# Shaping a minibinder against the kinase RsbW

Our target is the serine-protein kinase RsbW from Tissierellia: MNDKIELKLPSKPEYISLIRLTASSIANNIDLNVDEIEDIKVCISEACINVLNFADTEEINVLFNLKEDGIYIEIKDVLEDIPEDVEHSKQGIMGLLIINSLMDSVEFKDSHIIMIKYI

We start from this 94-residue minibinder: MSEEEIEEFARRFALVGERIIRRLEAGEDPEEVFYEIANDQYKELFVELLREGGERFLELFEEHLEERDPEIARQLRRYKRQIEAIFEEFLKEQ

Predicted structure:
Amino acid sequence: MNDKIELKLPSKPEYISLIRLTASSIANNIDLNVDEIEDIKVCISEACINVLNFADTEEINVLFNLKEDGIYIEIKDVLEDIPEDVEHSKQGIMGLLIINSLMDSVEFKDSHIIMIKYI
Amino acid sequence: MSEEEIEEFARRFALVGERIIRRLEAGEDPEEVFYEIANDQYKELFVELLREGGERFLELFEEHLEERDPEIARQLRRYKRQIEAIFEEFLKEQ
Repeated sequence: MNDKIELKLPSKPEYISLIRLTASSIANNIDLNVDEIEDIKVCISEACINVLNFADTEEINVLFNLKEDGIYIEIKDVLEDIPEDVEHSKQGIMGLLIINSLMDSVEFKDSHIIMIKYI
Repeated sequence: MSEEEIEEFARRFALVGERIIRRLEAGEDPEEVFYEIANDQYKELFVELLREGGERFLELFEEHLEERDPEIARQLRRYKRQIEAIFEEFLKEQ
């Protein structure tokens, strides 16, 4: 299995819910439980909020990749090293801590966050 | 920082705390679990919340942890000294 689903949406808070719904629909097709799906949805929200707060972009770009060992979620333009002296800094740092705590694996590569939940 | 903000952070830290305790109870090595989470930015955030909210922040954190899982909140006592030691070492390095 190597299905890819790509979303390109305006960088606006109202579109986060669409990304969450898409993730839930995709995750129901694989053997993840309710708690694991909720973790994915929470982490998507935190990553998208990071883009809204810290990225100079007009788009939220999300790639869902269904692999044999799990779901891989890539979100473009997520800032890993948040300066302490900018607006929303504490919220952003908290968001990254949530992502690192809830997802099975987290990587930053080429200005993308890659979040993985293994099955 | 407002009371609402302090409570929001306390609630989010309670989620993180629950997951830490669950990993430790599942038998993961405490040094590995705390190493992954003991990032300086996260420690600095927690210390700042303690400075801004004082005992109120800790009360809200414990209340939210209890709401999430009373058994996990009880288990917090087993790891409290280890957690305090990590923060004490961090504060000395400042």

The site centres on a target helix, where Ile93, Met94, Leu97, Ile98 and Leu102 form a hydrophobic surface. Around it lie the target's charged Asp39, Glu46 and Lys90, and an acidic loop that includes Glu80 to Glu84. The binder meets this site mainly with helices 1 and 3.

All structures and binding outcomes here are computed, not measured. We compare each design with the best so far, the working design, and keep its mutations only if it does better.

## The charged rim

We begin on binder helix 1 with Arg12→Lys, and the predicted grip on the target is tighter than before. Lysine keeps the salt bridge to target Glu46 and the contact with Met94, and adds Ile98. Its flexible hydrocarbon stem may settle against the hydrophobic surface while its tip pairs with the acid. This becomes the working design.

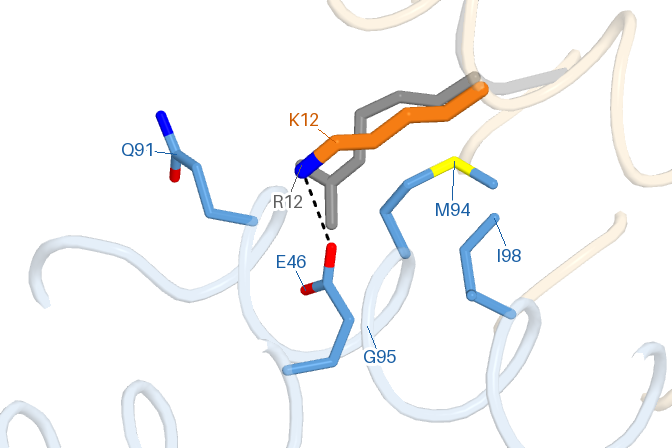
Arg12→Lys near target Glu46, Met94 and Ile98, with the old side chain gray, the new one orange and target residues blue. Throughout, dashed lines are the polar contacts of just the one model drawn; the discussion ignores those that don't recur across predictions.

The Gln41→Arg form, altered on helix 3, is predicted to grip about as tightly. Both side chains touch target Ile93 and hydrogen-bond to the Ile82 backbone. Arginine adds salt bridges to Asp81 and Glu84, but exposed ion pairs may barely repay the cost of shedding water. We keep glutamine.

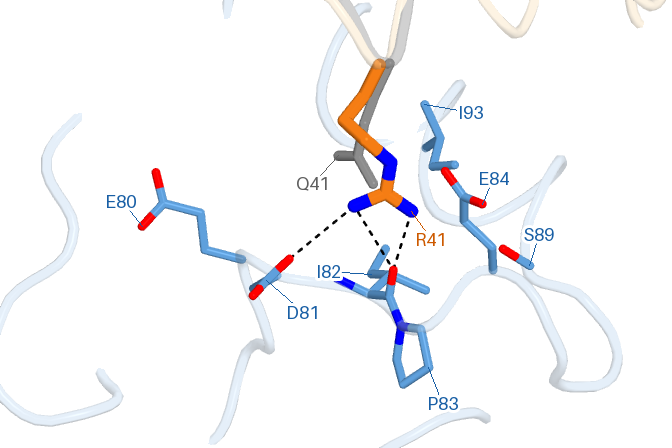
Gln41→Arg beside target Asp81, Ile82, Glu84 and Ile93.

## Helices 1 and 3 on the hydrophobic surface

Once Glu52→Trp is in helix 3, affinity is expected to be lower. Glutamate only grazes target Lys90, tryptophan finds no lasting partner, and binder Tyr42 loses target Leu96. We may be trading a weak charge attraction for a ring with nowhere to bury itself.

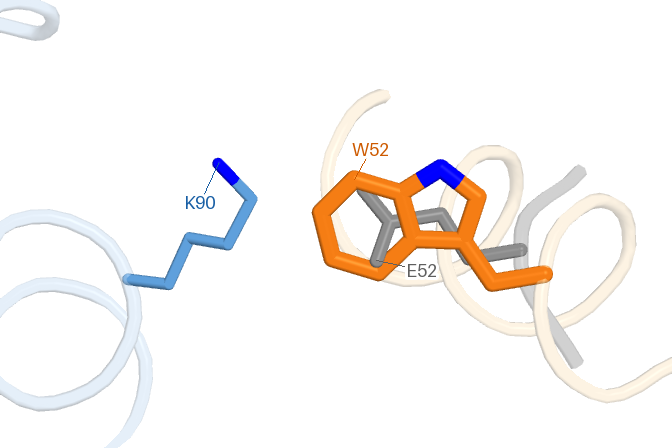
Glu52→Trp near target Lys90.

The Leu45→Trp variant's modelled grip is looser. Leucine on helix 3 nestles against target Lys90, Ile93 and Met94, whereas tryptophan reaches only Ile93. Helix 1 picks up target Asp35 and Val42, but its Val16 leaves Leu97, suggesting that the bulky ring shifts the whole binder.

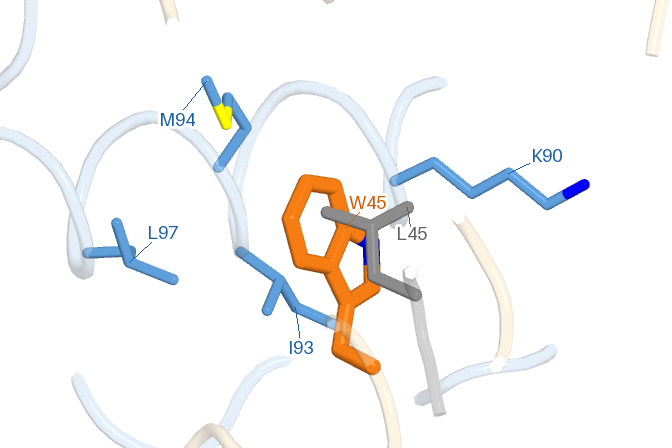
Leu45→Trp among target Lys90, Ile93, Met94 and Leu97.

With Leu15→Phe + Tyr42→Glu + Glu52→Phe, the binder is predicted to grip far less tightly. Phe15 adds target Ile98, but neighbouring Val16 loses Ile98 and Ser101, and Phe52 holds nothing steadily. Glu42, on helix 3, gives up target Leu96 and the Asn100 hydrogen bond for a bond to the Leu97 backbone. A carboxylate beside hydrophobic residues is plausibly costly, though we cannot separate the mutations.

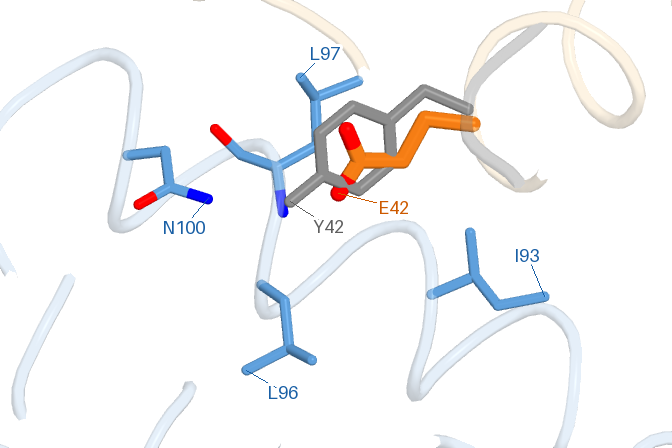
Tyr42→Glu beside target Ile93, Leu96, Leu97 and Asn100.

Put in Lys12→Gly + Phe13→Ile + Leu45→Met, and predicted affinity is lower. Each gives something up on the target: glycine the Glu46 salt bridge and most of the packing, isoleucine Leu97, and methionine Lys90. Thinner coverage from both helices probably accounts for the drop.

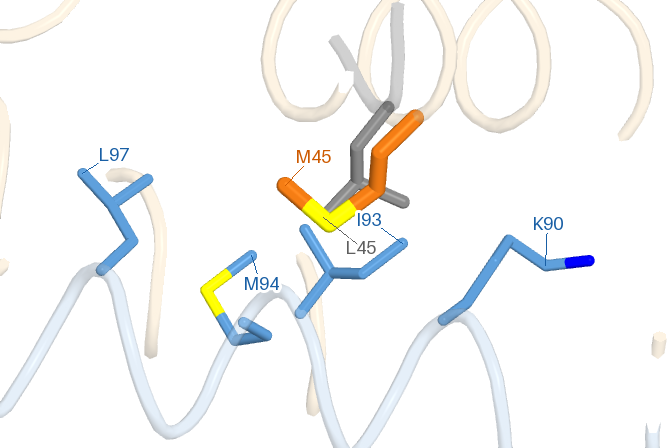
Leu45→Met near target Lys90, Ile93 and Met94.

For Phe13→Glu + Leu15→Phe + Leu45→Phe, the computed grip is looser than the working design's. Glu13 loses target Leu97 and sets a charge against Met94, which Phe45 no longer touches. The salt bridge from binder Lys12 and the hydrogen bond from Tyr42 also go. New contacts, from Phe15 to target Val42 and from binder Ile37 to Leu97 and Asn100, apparently cannot compensate.

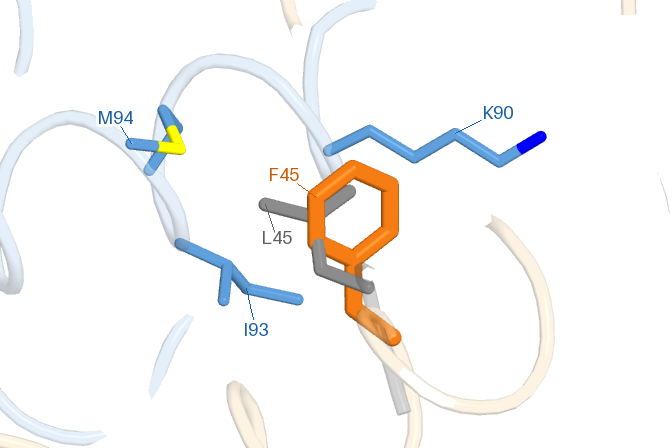
Leu45→Phe near target Lys90, Ile93 and Met94.

The Lys12→Leu + Val16→Tyr + Leu45→Val form is expected to grip far less tightly. It cannot be placed reliably on the target, so we have no new contacts to read. Leucine cannot pair with target Glu46, and tyrosine may crowd valine's niche among Leu97, Ile98 and Ser101, but the cause remains uncertain.

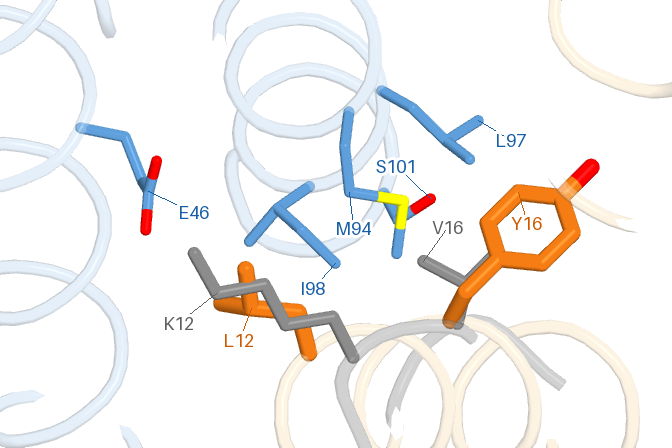
Lys12→Leu + Val16→Tyr with target Glu46, Leu97, Ile98 and Ser101.

Once Phe9→Asp + Arg19→Phe + Tyr42→His is in the sequence, predicted affinity is far lower. On helix 1, Asp9 trades a ring lying across target Lys90, Gln91 and Met94 for a salt bridge to Lys90. Phe19 touches Ser101 but abandons Leu102 and the Asp39 salt bridge. His42 loses Leu96 and Asn100 and bonds to the Ile93 backbone. Any of these losses could contribute.

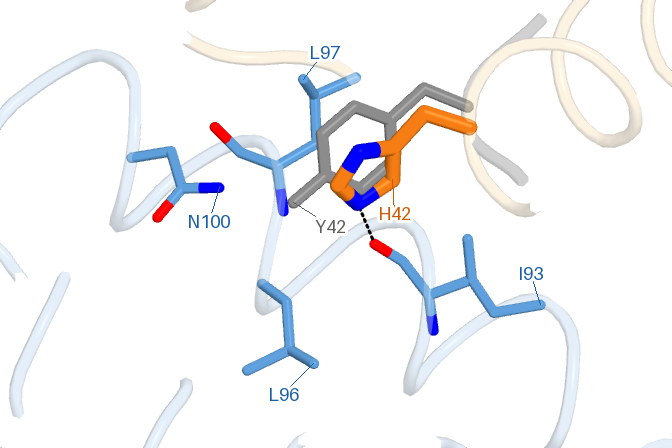
Tyr42→His beside target Ile93, Leu96, Leu97 and Asn100.

The Phe13→Asn + Gln41→Leu + Glu52→Tyr variant's predicted grip is far looser, and no dependable bound arrangement emerges. We can only infer that polar asparagine covers target Met94 and Leu97 poorly, and that leucine forfeits glutamine's hydrogen bond to the target loop.

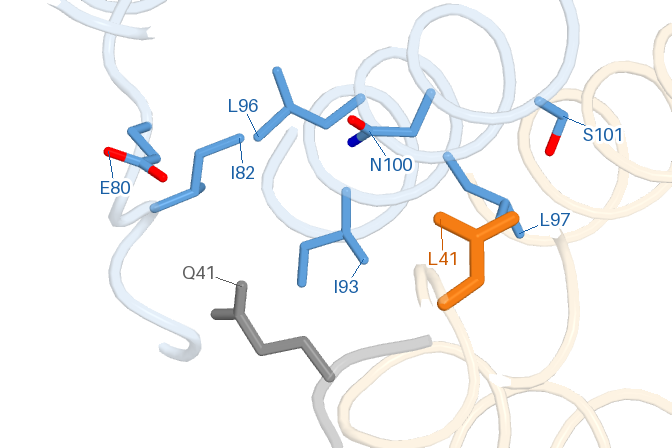
Gln41→Leu, laid onto the earlier design's pose, near target Glu80, Ile82 and Ile93.

## Along helix 1

The Glu7→Asp form grips just about as tightly in the prediction. Neither acid makes lasting contact with the target, so shortening the side chain probably matters little. A salt bridge appears between binder Glu52 and target Lys90, without evident benefit.

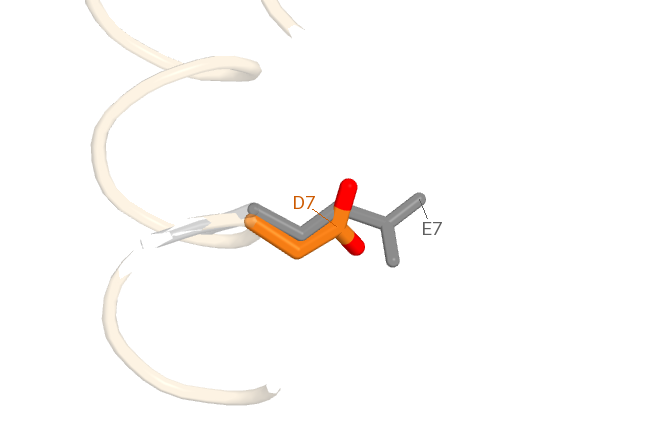
Glu7→Asp, with no target residue close enough to draw.

With Phe13→Ser + Arg19→Gln + Ile37→Val, expected affinity is roughly unchanged. Serine loses target Leu97 and only brushes Met94, and glutamine exchanges the Asp39 salt bridge for contact with Ser101. Gains elsewhere may offset this: on helix 2, Val37 rests on target Ser101 and the Glu36 backbone bonds to Asn100. Our working design still carries only Arg12→Lys.

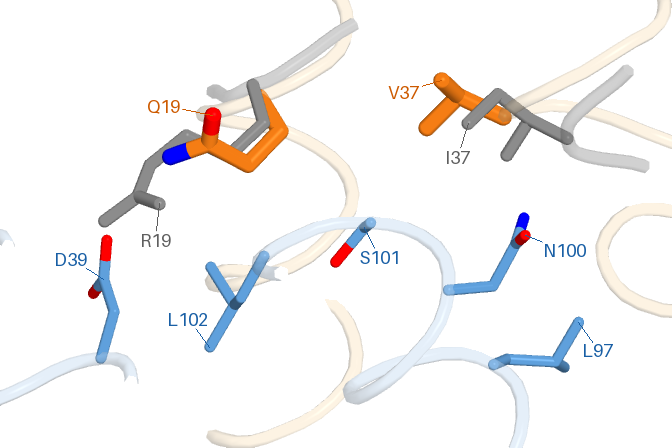
Arg19→Gln + Ile37→Val near target Asp39, Asn100, Ser101 and Leu102.

The Lys12→Arg + Phe13→Leu + Leu15→Ile variant's modelled grip is tighter than before. Arg12 keeps lysine's contacts and adds a hydrogen bond to the backbone of target Gln91. Leu13 holds Met94 but releases Leu97, and Ile15 stays on Leu102. Binder Gln41 and Tyr42 gain bonds to the target backbone at Glu80 and Leu96. Since lysine beats arginine as a lone change, arginine's value may depend on its neighbours, or they may supply the gain themselves. We carry all three forward.

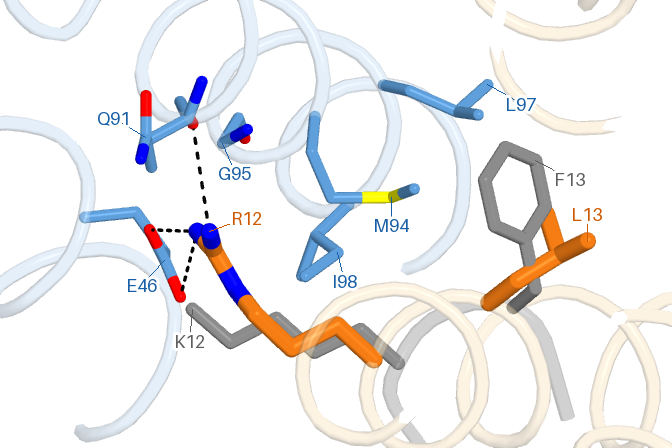
Lys12→Arg + Phe13→Leu near target Glu46, Gln91, Met94 and Leu97.

The Met1→Glu + Arg12→Trp + Val16→Ile form is predicted to grip far less tightly, and its position on the target is too uncertain to read. Tryptophan removes the partner for target Glu46, a plausible cost. The other mutations may disturb the binder's N-terminal contact with target Lys90 and its fit against Leu97, Ile98 and Ser101.

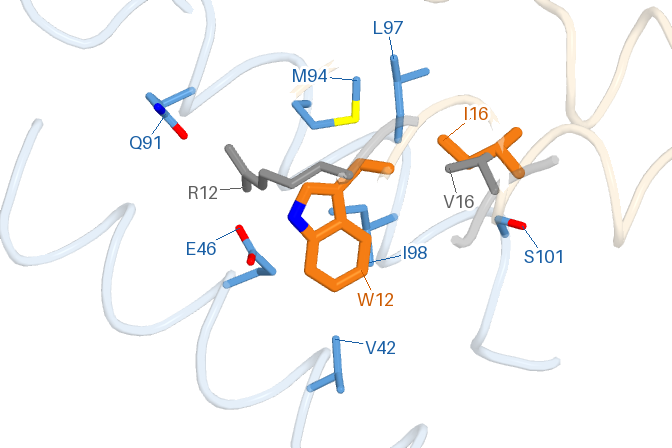
Arg12→Trp + Val16→Ile with target Glu46, Met94, Leu97 and Ile98.

## Helix 3, from the acidic loop to target Lys90

Once Gln41→Arg is in this newer working design, computed affinity is about the same. Here arginine forms no salt bridges. It merely skims target Glu80 and Ile93, and glutamine's bonds to the loop backbone disappear. The contacts do not explain why that costs so little, and Gln41 stays.

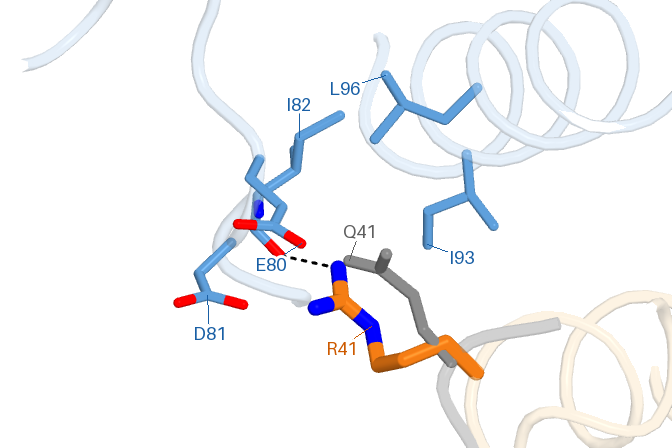
Gln41→Arg beside target Glu80, Asp81, Ile82 and Ile93.

For Leu13→Tyr + Glu44→Gln + Leu49→Phe, the predicted grip is far looser. Locally the changes look harmless: Tyr13 still touches target Met94, Gln44 removes a repulsion with Glu84, and Phe49 reaches Lys90. Elsewhere, though, binder Met1, Val16 and Gln41 lose target Lys90, Leu97 and Glu80, respectively. The added rings may unsettle the fit, but the size of the drop is hard to explain.

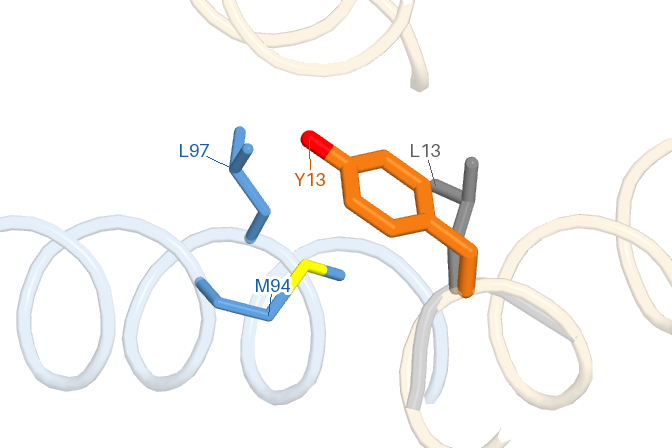
Leu13→Tyr near target Met94 and Leu97.

With Tyr42→His + Glu48→Trp + Ile86→Val, the binder is predicted to grip more tightly. His42 gives up target Leu96 and Asn100, but lies against Ile93 and Leu97 and hydrogen-bonds to both backbones. Binder Ile37 takes over Asn100, and Arg12 adds another bond to target Gln91. Trp48 keeps the contact with target Lys90, perhaps offering its long side chain a broad aromatic face. Val86, on helix 5, stays out of the interface. We adopt the set without crediting any single mutation.

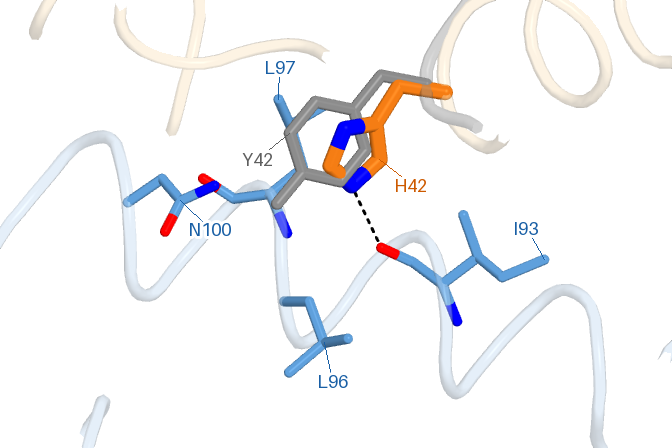
Tyr42→His among target Ile93, Leu96, Leu97 and Asn100.

Put in Ile15→Leu + His42→Tyr + Trp48→Glu, and expected affinity is lower. Leu15 loses target Ile98, while Glu48 still touches Lys90. Tyr42 regains Leu96 and Asn100 at the expense of both backbone bonds, and binder Ile37 lets go of Asn100. Val86 is still present, so at least one of the three replaced side chains appears to matter.

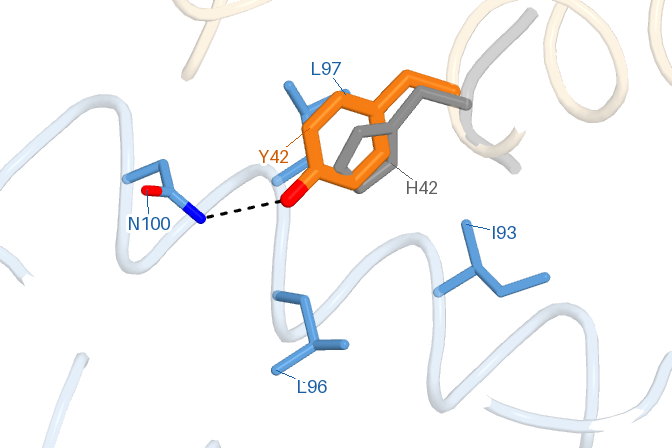
His42→Tyr among target Ile93, Leu96, Leu97 and Asn100.

## The whole interface

Our best design carries Phe13→Leu + Leu15→Ile + Tyr42→His + Glu48→Trp + Ile86→Val, and is predicted to bind far better than the start, in a confidently modelled complex. Here is its sequence: MSEEEIEEFARRLAIVGERIIRRLEAGEDPEEVFYEIANDQHKELFVWLLREGGERFLELFEEHLEERDPEIARQLRRYKRQIEAVFEEFLKEQ

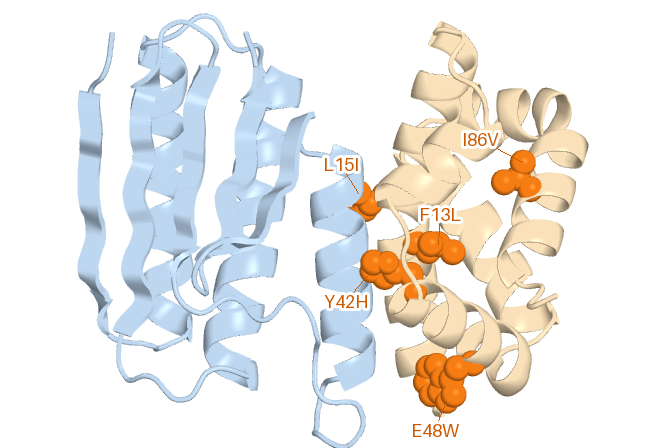
The final complex, with the target pale blue, the binder pale orange and side chains that differ from the start as orange spheres.

So what does this target want? The predictions favor close hydrophobic cover of its helix, supplied by binder Phe9 and the modest aliphatic side chains of Leu13, Ile15, Val16 and Leu45. They favor a positive charge at binder position 12, lysine or arginine, facing target Glu46. Binder Arg19 pairs with target Asp39, though that bridge proves dispensable in one combination.

On helix 3, they favor His42 bonding to the target backbone together with Trp48 against target Lys90, while Ile37 on helix 2 holds Asn100. Glutamine suffices at binder position 41, where arginine brings no gain.

They argue against tryptophan at binder positions 45 and 52. Less directly, because these changes come in groups, they also discourage removing the charge at 12, enlarging Val16, and placing acids at 9, 13 or 42 against the hydrophobic surface.